# A nanobody against a Mor transcription activator domain protein

The starting design is a nanobody (VHH) modelled against a largely helical patch of a Mor transcription activator domain-containing protein from Alphaproteobacteria. All structures and outcomes here are computed, and none has been checked at the bench.

Target: MTLPRPIGAIARFAQIIGPEAAFRLAEAHGGTRVYVPHKAAGSDLAKIIGDDAAALMTTEWQGVQVKIPVAREWRCVTYRSRGDTYDDIALRLGCDISTVHKILRAQQMTHVQLDFFPADLRP

Starting design: QVQLVESGGALVQPGGSLRLSCAASGFTLLFAIVRWYRQAPGKEREWVAGMFVPKGRTSYEDSVKGRFTISRDDARNTVYLQMNSLKPEDTAVYYCNVKDFRNYWGQGTQVTVSS

Predicted complex (target, then binder):
Amino acid sequence: MTLPRPIGAIARFAQIIGPEAAFRLAEAHGGTRVYVPHKAAGSDLAKIIGDDAAALMTTEWQGVQVKIPVAREWRCVTYRSRGDTYDDIALRLGCDISTVHKILRAQQMTHVQLDFFPADLRP
Amino acid sequence: QVQLVESGGALVQPGGSLRLSCAASGFTLLFAIVRWYRQAPGKEREWVAGMFVPKGRTSYEDSVKGRFTISRDDARNTVYLQMNSLKPEDTAVYYCNVKDFRNYWGQGTQVTVSS
Repeated sequence: MTLPRPIGAIARFAQIIGPEAAFRLAEAHGGTRVYVPHKAAGSDLAKIIGDDAAALMTTEWQGVQVKIPVAREWRCVTYRSRGDTYDDIALRLGCDISTVHKILRAQQMTHVQLDFFPADLRP
Repeated sequence: QVQLVESGGALVQPGGSLRLSCAASGFTLLFAIVRWYRQAPGKEREWVAGMFVPKGRTSYEDSVKGRFTISRDDARNTVYLQMNSLKPEDTAVYYCNVKDFRNYWGQGTQVTVSS
């Protein structure tokens, strides 16, 4: 998938394991701590982010519990850019639809992302 | 070969129970939203329940809260709707919707609650 540039603390994870793996990690484990096993192959982590990304995490943090960012802003703009409705985004993030509106307004979505807003948002 | 198939619809007495299945093949449910909708004859399709599969987070329409439960079986790539304390007003065709990058709909399964 093509992803917008990572926003916030998740950007470090995206640099280490790649943006696609970081995105899936945030979806599955955002806001929690993940134990990084000594062996990546066959791990629960590898099932979420893939073998290659899990190996990179092992190299960086083996034997450590790592707090995974929720990556709320990055996830919100990404979901919107691929055509998710505000209701979809609210369900994925676990927040009110008003929070989705706030995040999208604050992030000043690109032209592609703005194409998913109602026409009355454009003169 | 991509398929999304609902099953488990039946005729049942008021107060009875049914479990509907939404099984995916050719793609994974692991990162999706799964929603159940229903449509009674002559009425608009209405949302019933939803799950964000990665976190197992669920939500329910008010009239089914406490009676209906979404669950999942990741090994079978399947989501279920357990329907208890069924009422005649639950009579409808039930549809499963799955959305990640793509939006998939099943064919529907008929639930009839009648004496």

Numbering runs sequentially along each chain, not by an antibody scheme. Residues belong to the binder unless marked as the target's.

All three CDR loops make contact. In CDR1, F31 lies against target R24 and I48, I33 covers target D88, L91 and R92, and R35 forms a salt bridge with target D88. In CDR2, F52 rests on target E27, L91 and R92, flanked by K55 and R57, which hydrogen-bond to target backbone. CDR3 adds salt bridges through K99 and D100, and a ring contact through F101.

Each mutant is compared with the parent, the best design up to that point.

## 1. L30→I, K99→D

L30 grazes target K47 and I48. K99 pairs with target D88 and hydrogen-bonds through its backbone to target R92. The mutant is predicted to bind far worse, and cannot be placed reliably. An acid facing target D88 probably turns attraction into repulsion, although L30→I may contribute.

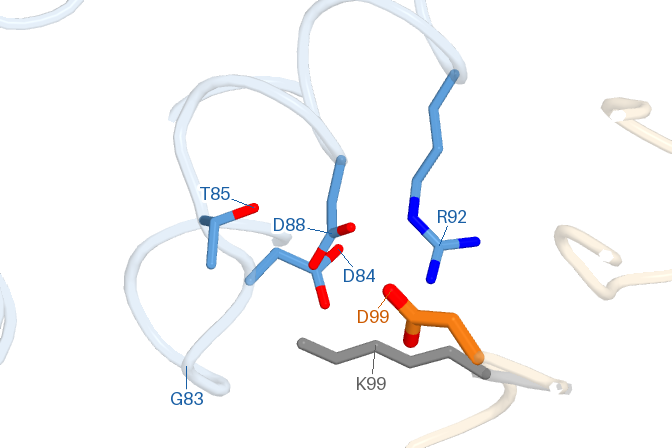
K99→D laid onto the parent's pose near target D84, D88 and R92, with the old side chain gray, the new one orange and target residues blue. The close-ups each come from a single predicted structure, whose polar contacts are dashed; a bond that most other predictions lack is treated as absent in the text.

## 2. D100→N, F101→H

D100 forms salt bridges with target R24 and R82, while F101 leans on target M1 and R82. The pair is predicted to diminish binding sharply, leaving no trustworthy pose. Losing the charge, making the ring more polar, or both could be responsible.

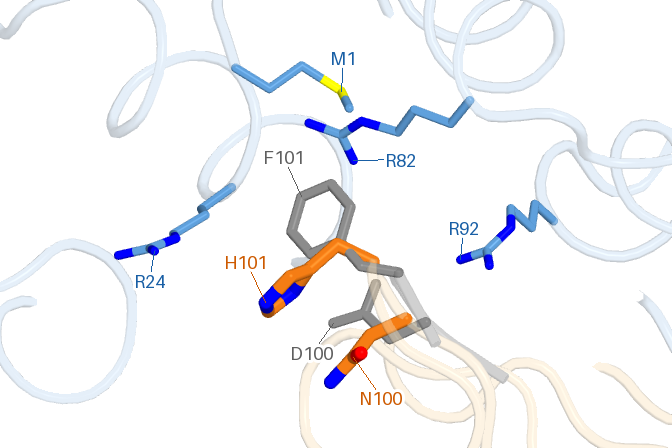
D100→N and F101→H with target M1, R24, R82 and R92.

## 3. F52→L, F101→P

These rings cover target E27, L91 and R92 (F52) and target M1 and R82 (F101). This is a much poorer predicted binder, with an uncertain pose. Leucine offers less flat surface than phenylalanine, and proline may distort CDR3.

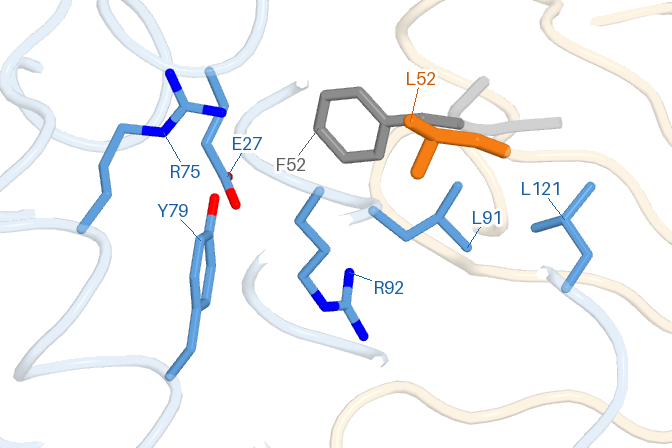
F52→L with target E27, R75, L91 and R92.

## 4. L30→F, P54→A

Both residues make only glancing contact, L30 with target K47 and I48, and P54 with target E27 and A28. The mutant is predicted to bind better and becomes the parent.

F30 now sits against target I48, while A54 just brushes target E27. F31 gains contact with target E27 and a backbone hydrogen bond to target R92, and K55 bonds to the backbone of target A28. The larger ring plausibly fills spare hydrophobic space, though removing proline may also let CDR2 settle.

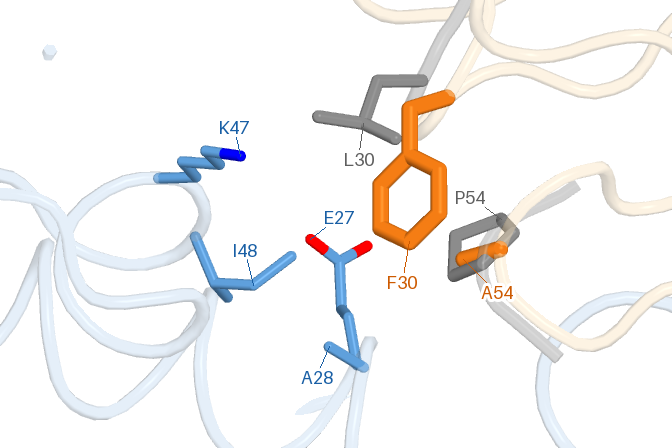
L30→F and P54→A with target E27, A28, K47 and I48.

## 5. F30→W, I33→A

F30 contacts target I48, and I33 sits among target D88, L91 and R92. Predicted binding is far worse, and no dependable complex emerges. Alanine probably leaves a central cavity, and tryptophan may be too large for its site.

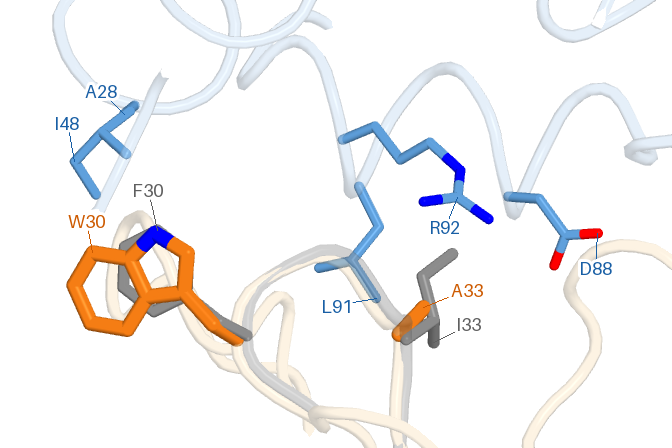
F30→W and I33→A laid onto the parent's pose, with target A28, I48, D88, L91 and R92.

## 6. I33→F, R57→L, D100→N

I33 covers target D88, L91 and R92, and R57 hydrogen-bonds to the backbone of the last two. In this parent, D100 only skims target R82, D84 and R92. The trio is predicted to diminish binding greatly, and the pose is unresolved. A ring may overfill position 33, and the leucine side chain cannot replace arginine's hydrogen bonds.

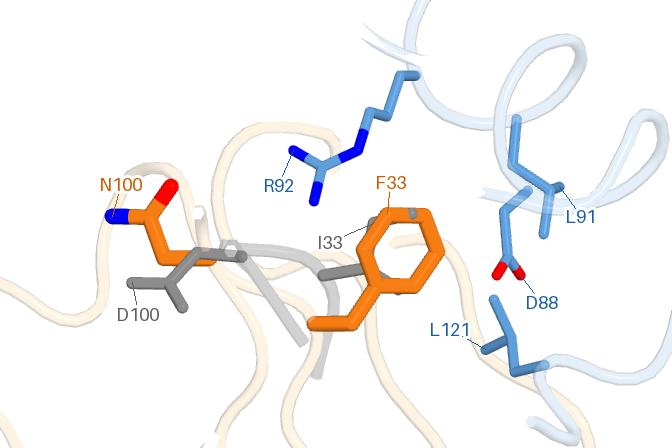
I33→F and D100→N with target D88, L91 and R92.

## 7. K55→R, R57→T, F101→L

K55 bonds to the backbone of target A28, and R57 to that of target L91 and R92. F101 touches target M1 and R82. The result is a better predicted binder, and all three mutations are carried forward.

R55 bonds to the backbone of target A28 and G30 and lies along target A28 and H29. T57 keeps the bond to target L91, and L101 the contact with target R82. As those two positions lose contacts, the likeliest source of the gain is R55, whose guanidinium group can bridge neighbouring carbonyls.

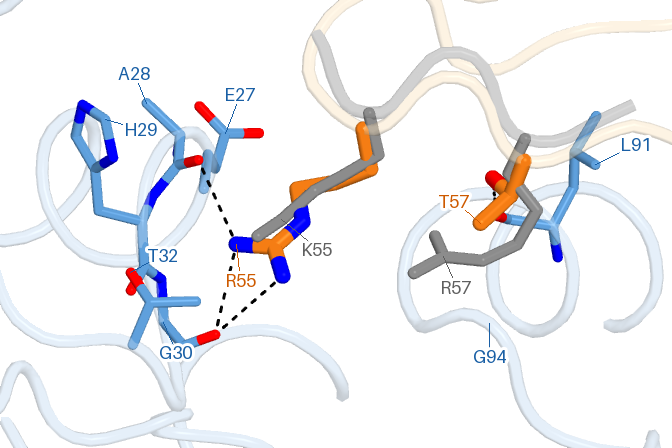
K55→R and R57→T with target A28, H29, G30, L91 and G94.

## 8. T57→R, L101→F

T57 bonds to target L91, and L101 rests on target R82. With both reverted, the mutant is predicted to bind about equally well, so the parent stays.

R57 regains target R92 and G94, and F101 regains target M1, while R55 comes near the similarly charged target R75. Only K55→R separates this mutant from the previous parent, which supports crediting it with the preceding gain.

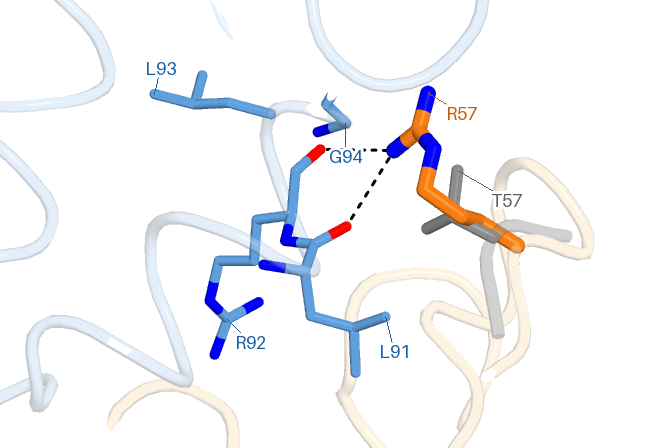
T57→R with target L91, R92, L93 and G94.

## 9. R35→K, G50→F

R35 pairs with target D88, and G50 scarcely reaches target L91. This mutant is predicted to bind much worse.

K35 keeps the salt bridge, F50 meets target L91, and K99 and D100 gain salt bridges. However, R55 loses its bond to target A28 and its contact with target H29, and K99 no longer lies against target D88. The added bulk may displace the loops, but the contacts do not clearly explain so large a drop.

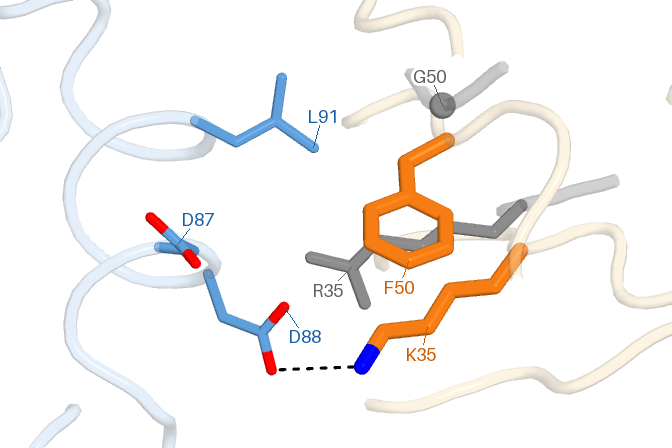
R35→K and G50→F with target D87, D88 and L91.

## 10. R55→S, T57→I, D100→S

R55 grips target A28, H29 and G30, T57 bonds to target L91, and D100 grazes target R92. Together the mutations are predicted to diminish binding severely.

S55 hardly reaches the target, I57 touches target G94 without a hydrogen bond, and S100 makes no lasting contact. L101 also leaves target R82. Losing the CDR2 bonds to target backbone is a likely cause.

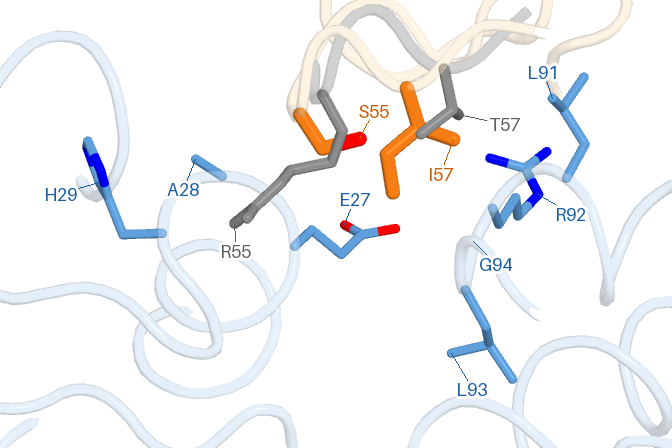
R55→S and T57→I with target E27, A28, H29, L91 and G94.

## 11. R35→N, F52→D, K99→N

R35 and K99 both pair with target D88, and F52 spans target E27, L91 and R92. A far poorer predicted binder results, with no reliable placement. Target D88 loses both positive partners and an acid is introduced near target E27, and either could be costly.

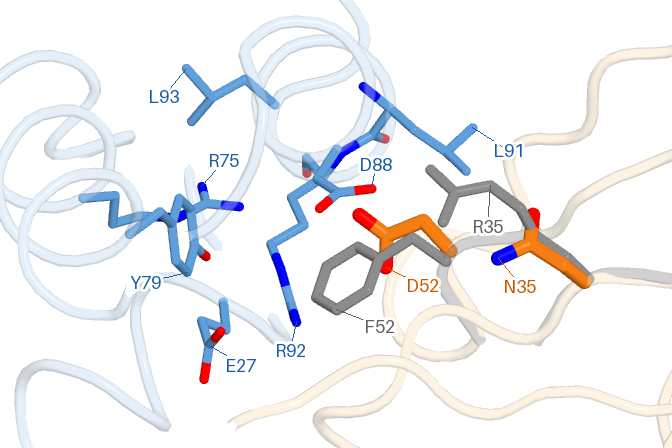
F52→D and R35→N laid onto the parent's pose, with target E27, D88, L91 and R92.

## 12. L29→I, T57→R, L101→F

L29 has no consistent target contact, T57 bonds to target L91, and L101 touches target R82. Predicted binding is essentially unchanged, and the parent is kept.

I29 also stays out of the interface, while R57 and F101 recover the same contacts as in mutant 8. The matching outcome suggests that position 29 accepts either isomer.

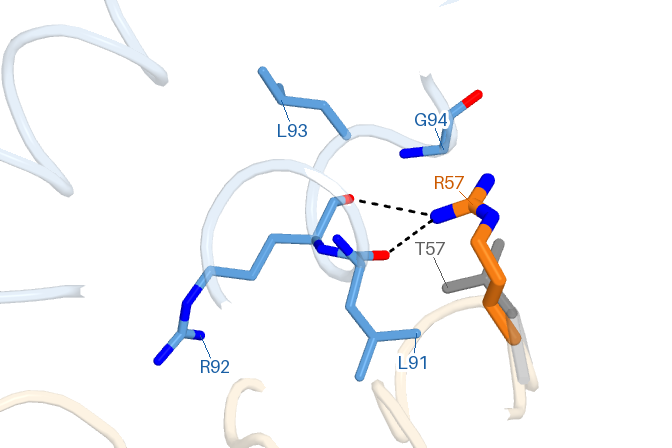
T57→R beside target L91, R92, L93 and G94.

## 13. F30→G, F31→R

F30 covers target A28 and I48. F31 lies against target R24 and E27, with a backbone bond to target R92. The mutant is predicted to bind far worse.

G30 loses touch with the target. R31 keeps the backbone bond and pairs with target E27, but brings positive charge near target R24 and R82. The new salt bridge apparently cannot offset that repulsion and the loss of both rings.

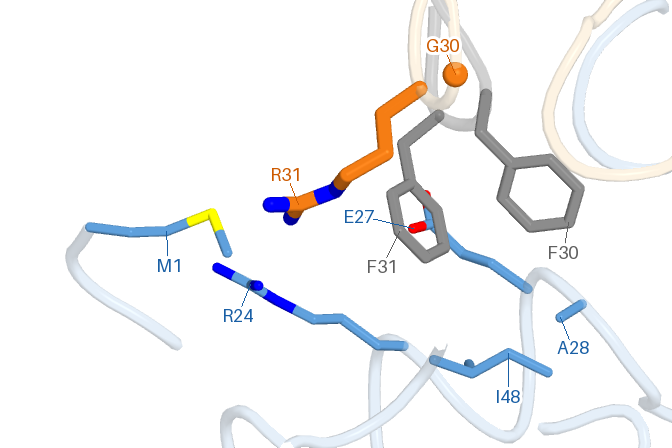
F30→G and F31→R with target R24, E27, A28 and I48.

## 14. F31→E, F52→I

Both rings touch target E27, with F31 also against target R24 and F52 against target L91 and R92. This is a much poorer predicted binder, whose pose remains in doubt. Target R24 and E27 carry opposite charges, so a neutral ring may suit position 31 better than either charge, although F52→I could also explain the loss.

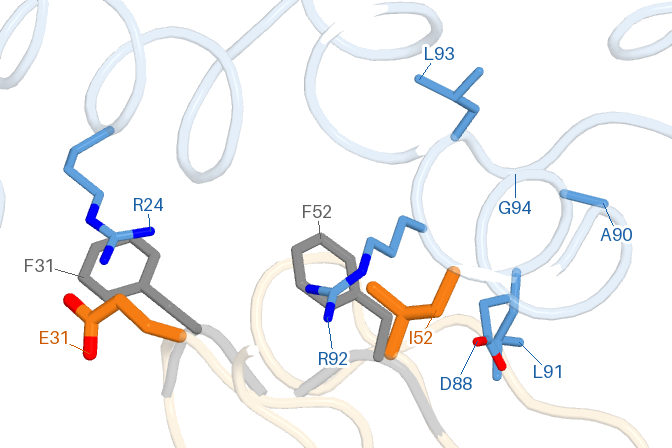
F31→E and F52→I laid onto the parent's pose, with target R24, D88, L91 and R92.

## 15. I33→L, T57→R

I33 contacts target D88, L91 and R92, and T57 bonds to the backbone of target L91. The pair is predicted to boost binding, making this the new parent.

L33 keeps the same neighbours, while R57 adds target R92 and G94. Elsewhere, F31 reaches target I48, S59 meets target L91, and K99 bonds to the backbone of target R82. Some contacts go, including F52 with target L91 and R55's bond to target A28. T57→R brought no gain in earlier combinations, so leucine's shape may allow better seating, but it is not tested alone.

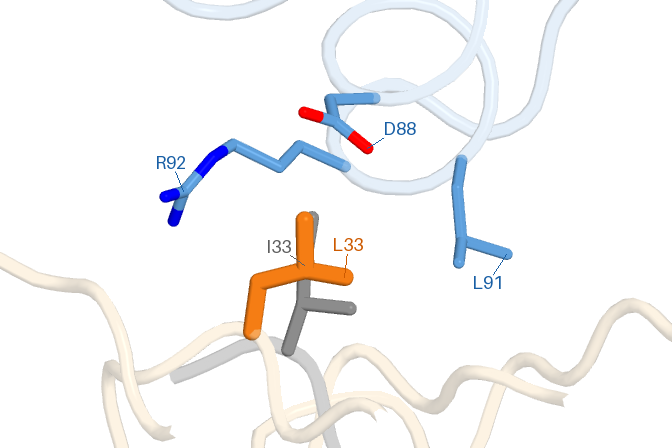
I33→L with target D88, L91 and R92.

## 16. L101→N, N103→S

L101 now rests on target M1, and N103 has no persistent contact. Binding is predicted to be much worse.

N101 trades the nonpolar contact for a hydrogen bond to target R82, while S103 remains clear of the target. K99 loses its bond to target R82, and R55 approaches target R75. Position 101 seems to prefer a hydrophobic side chain, though an indirect effect of N103→S is possible.

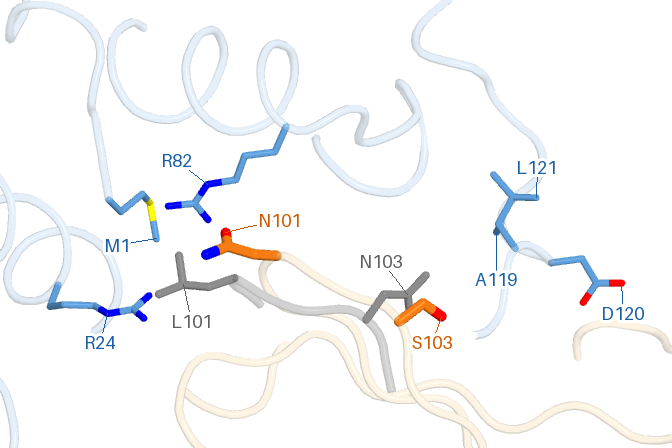
L101→N and N103→S with target M1, R24 and R82.

## 17. L33→I, D100→E, N103→S

L33 covers target D88, L91 and R92. D100 pairs with target R24 but lies near the acidic target E27, and N103 is off the interface. The mutant is a far poorer predicted binder.

I33 has the same neighbours, S103 still makes no lasting contact, and E100 keeps the salt bridge while adding a backbone bond to target R92. However, F30 and F31 both leave target I48, and S59 leaves target L91. These conservative mutations seem to reseat the binder, though the blame cannot be divided.

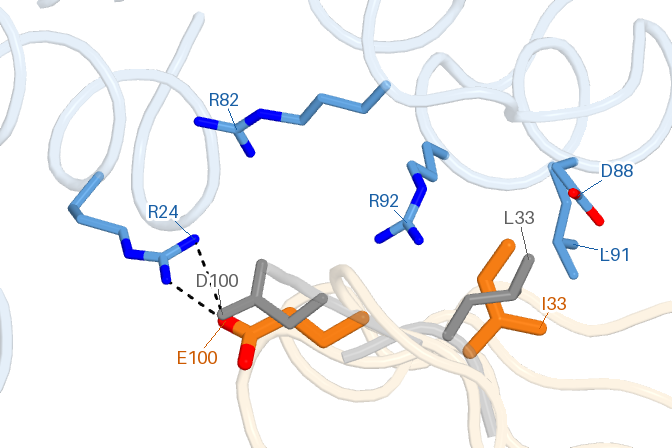
L33→I and D100→E with target R24, R82, D88, L91 and R92.

## 18. F52→D, K99→H

F52 lies on target E27 and R92. K99 now pairs with target D84 and hydrogen-bonds to target R82 and R92. The mutations are predicted to diminish binding greatly, and the pose shifts.

D52 only grazes target L91 and R92. H99 still bonds to target R92, but offers target D84 a hydrogen bond instead of a salt bridge. R55 slips off target A28, and R57 loses its bond to target L91. Removing both a central ring and a full positive charge probably loosens the interface.

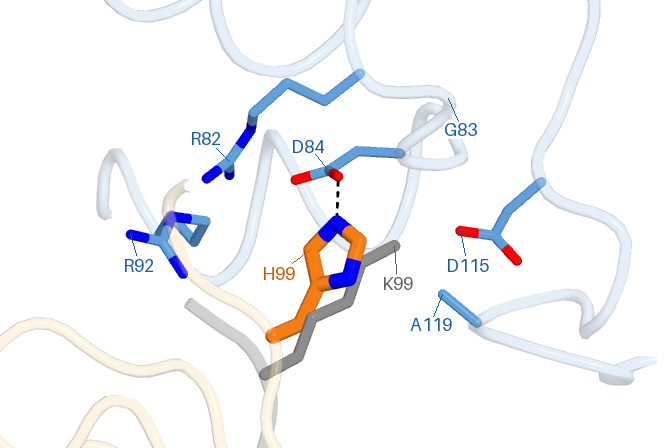
K99→H with target R82, G83, D84 and R92.

## The best design

Mutant 15 is the best overall. It is predicted to bind far better than the start, with a confidently modelled interface. It carries L30→F, I33→L, P54→A, K55→R and F101→L, with position 57 back to arginine.

Final design: QVQLVESGGALVQPGGSLRLSCAASGFTLFFALVRWYRQAPGKEREWVAGMFVARGRTSYEDSVKGRFTISRDDARNTVYLQMNSLKPEDTAVYYCNVKDLRNYWGQGTQVTVSS

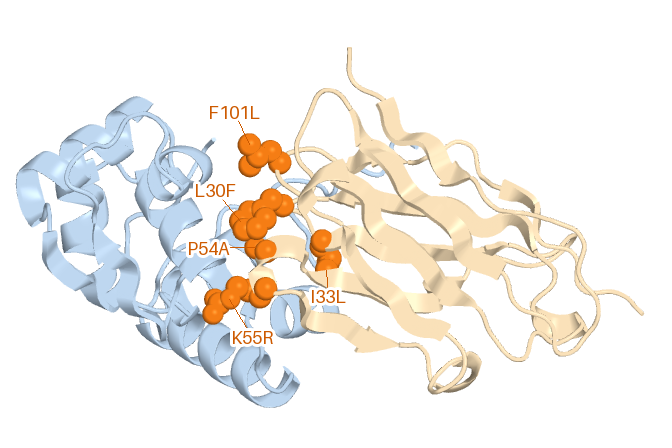
The whole final complex, with the target pale blue, the binder pale orange and side chains that differ from the start as orange spheres.

## What this target wants

The predictions favor a hydrophobic centre. That means phenylalanines at 30 and 31 over target I48 and its neighbours, leucine at 33 against target D88, L91 and R92, and phenylalanine at 52 between target E27 and R92. Position 101 accepts leucine or phenylalanine near target M1 and R82.

Around this centre, they favor arginine at 55 for the backbone near target G30, and arginine or threonine at 57 for that of target L91. The preferred charges are R35 for target D88, K99 for target D84 or D88, and D100 for target R24.

Mutations come in groups, so the warnings for individual positions are inferences. The predictions argue against charge at 31, replacing F52 or K99, a much smaller or larger residue at 33, bulk at 50, and polar residues or proline at 101. An added salt bridge or hydrogen bond does not rescue predicted binding where the surrounding packing is lost.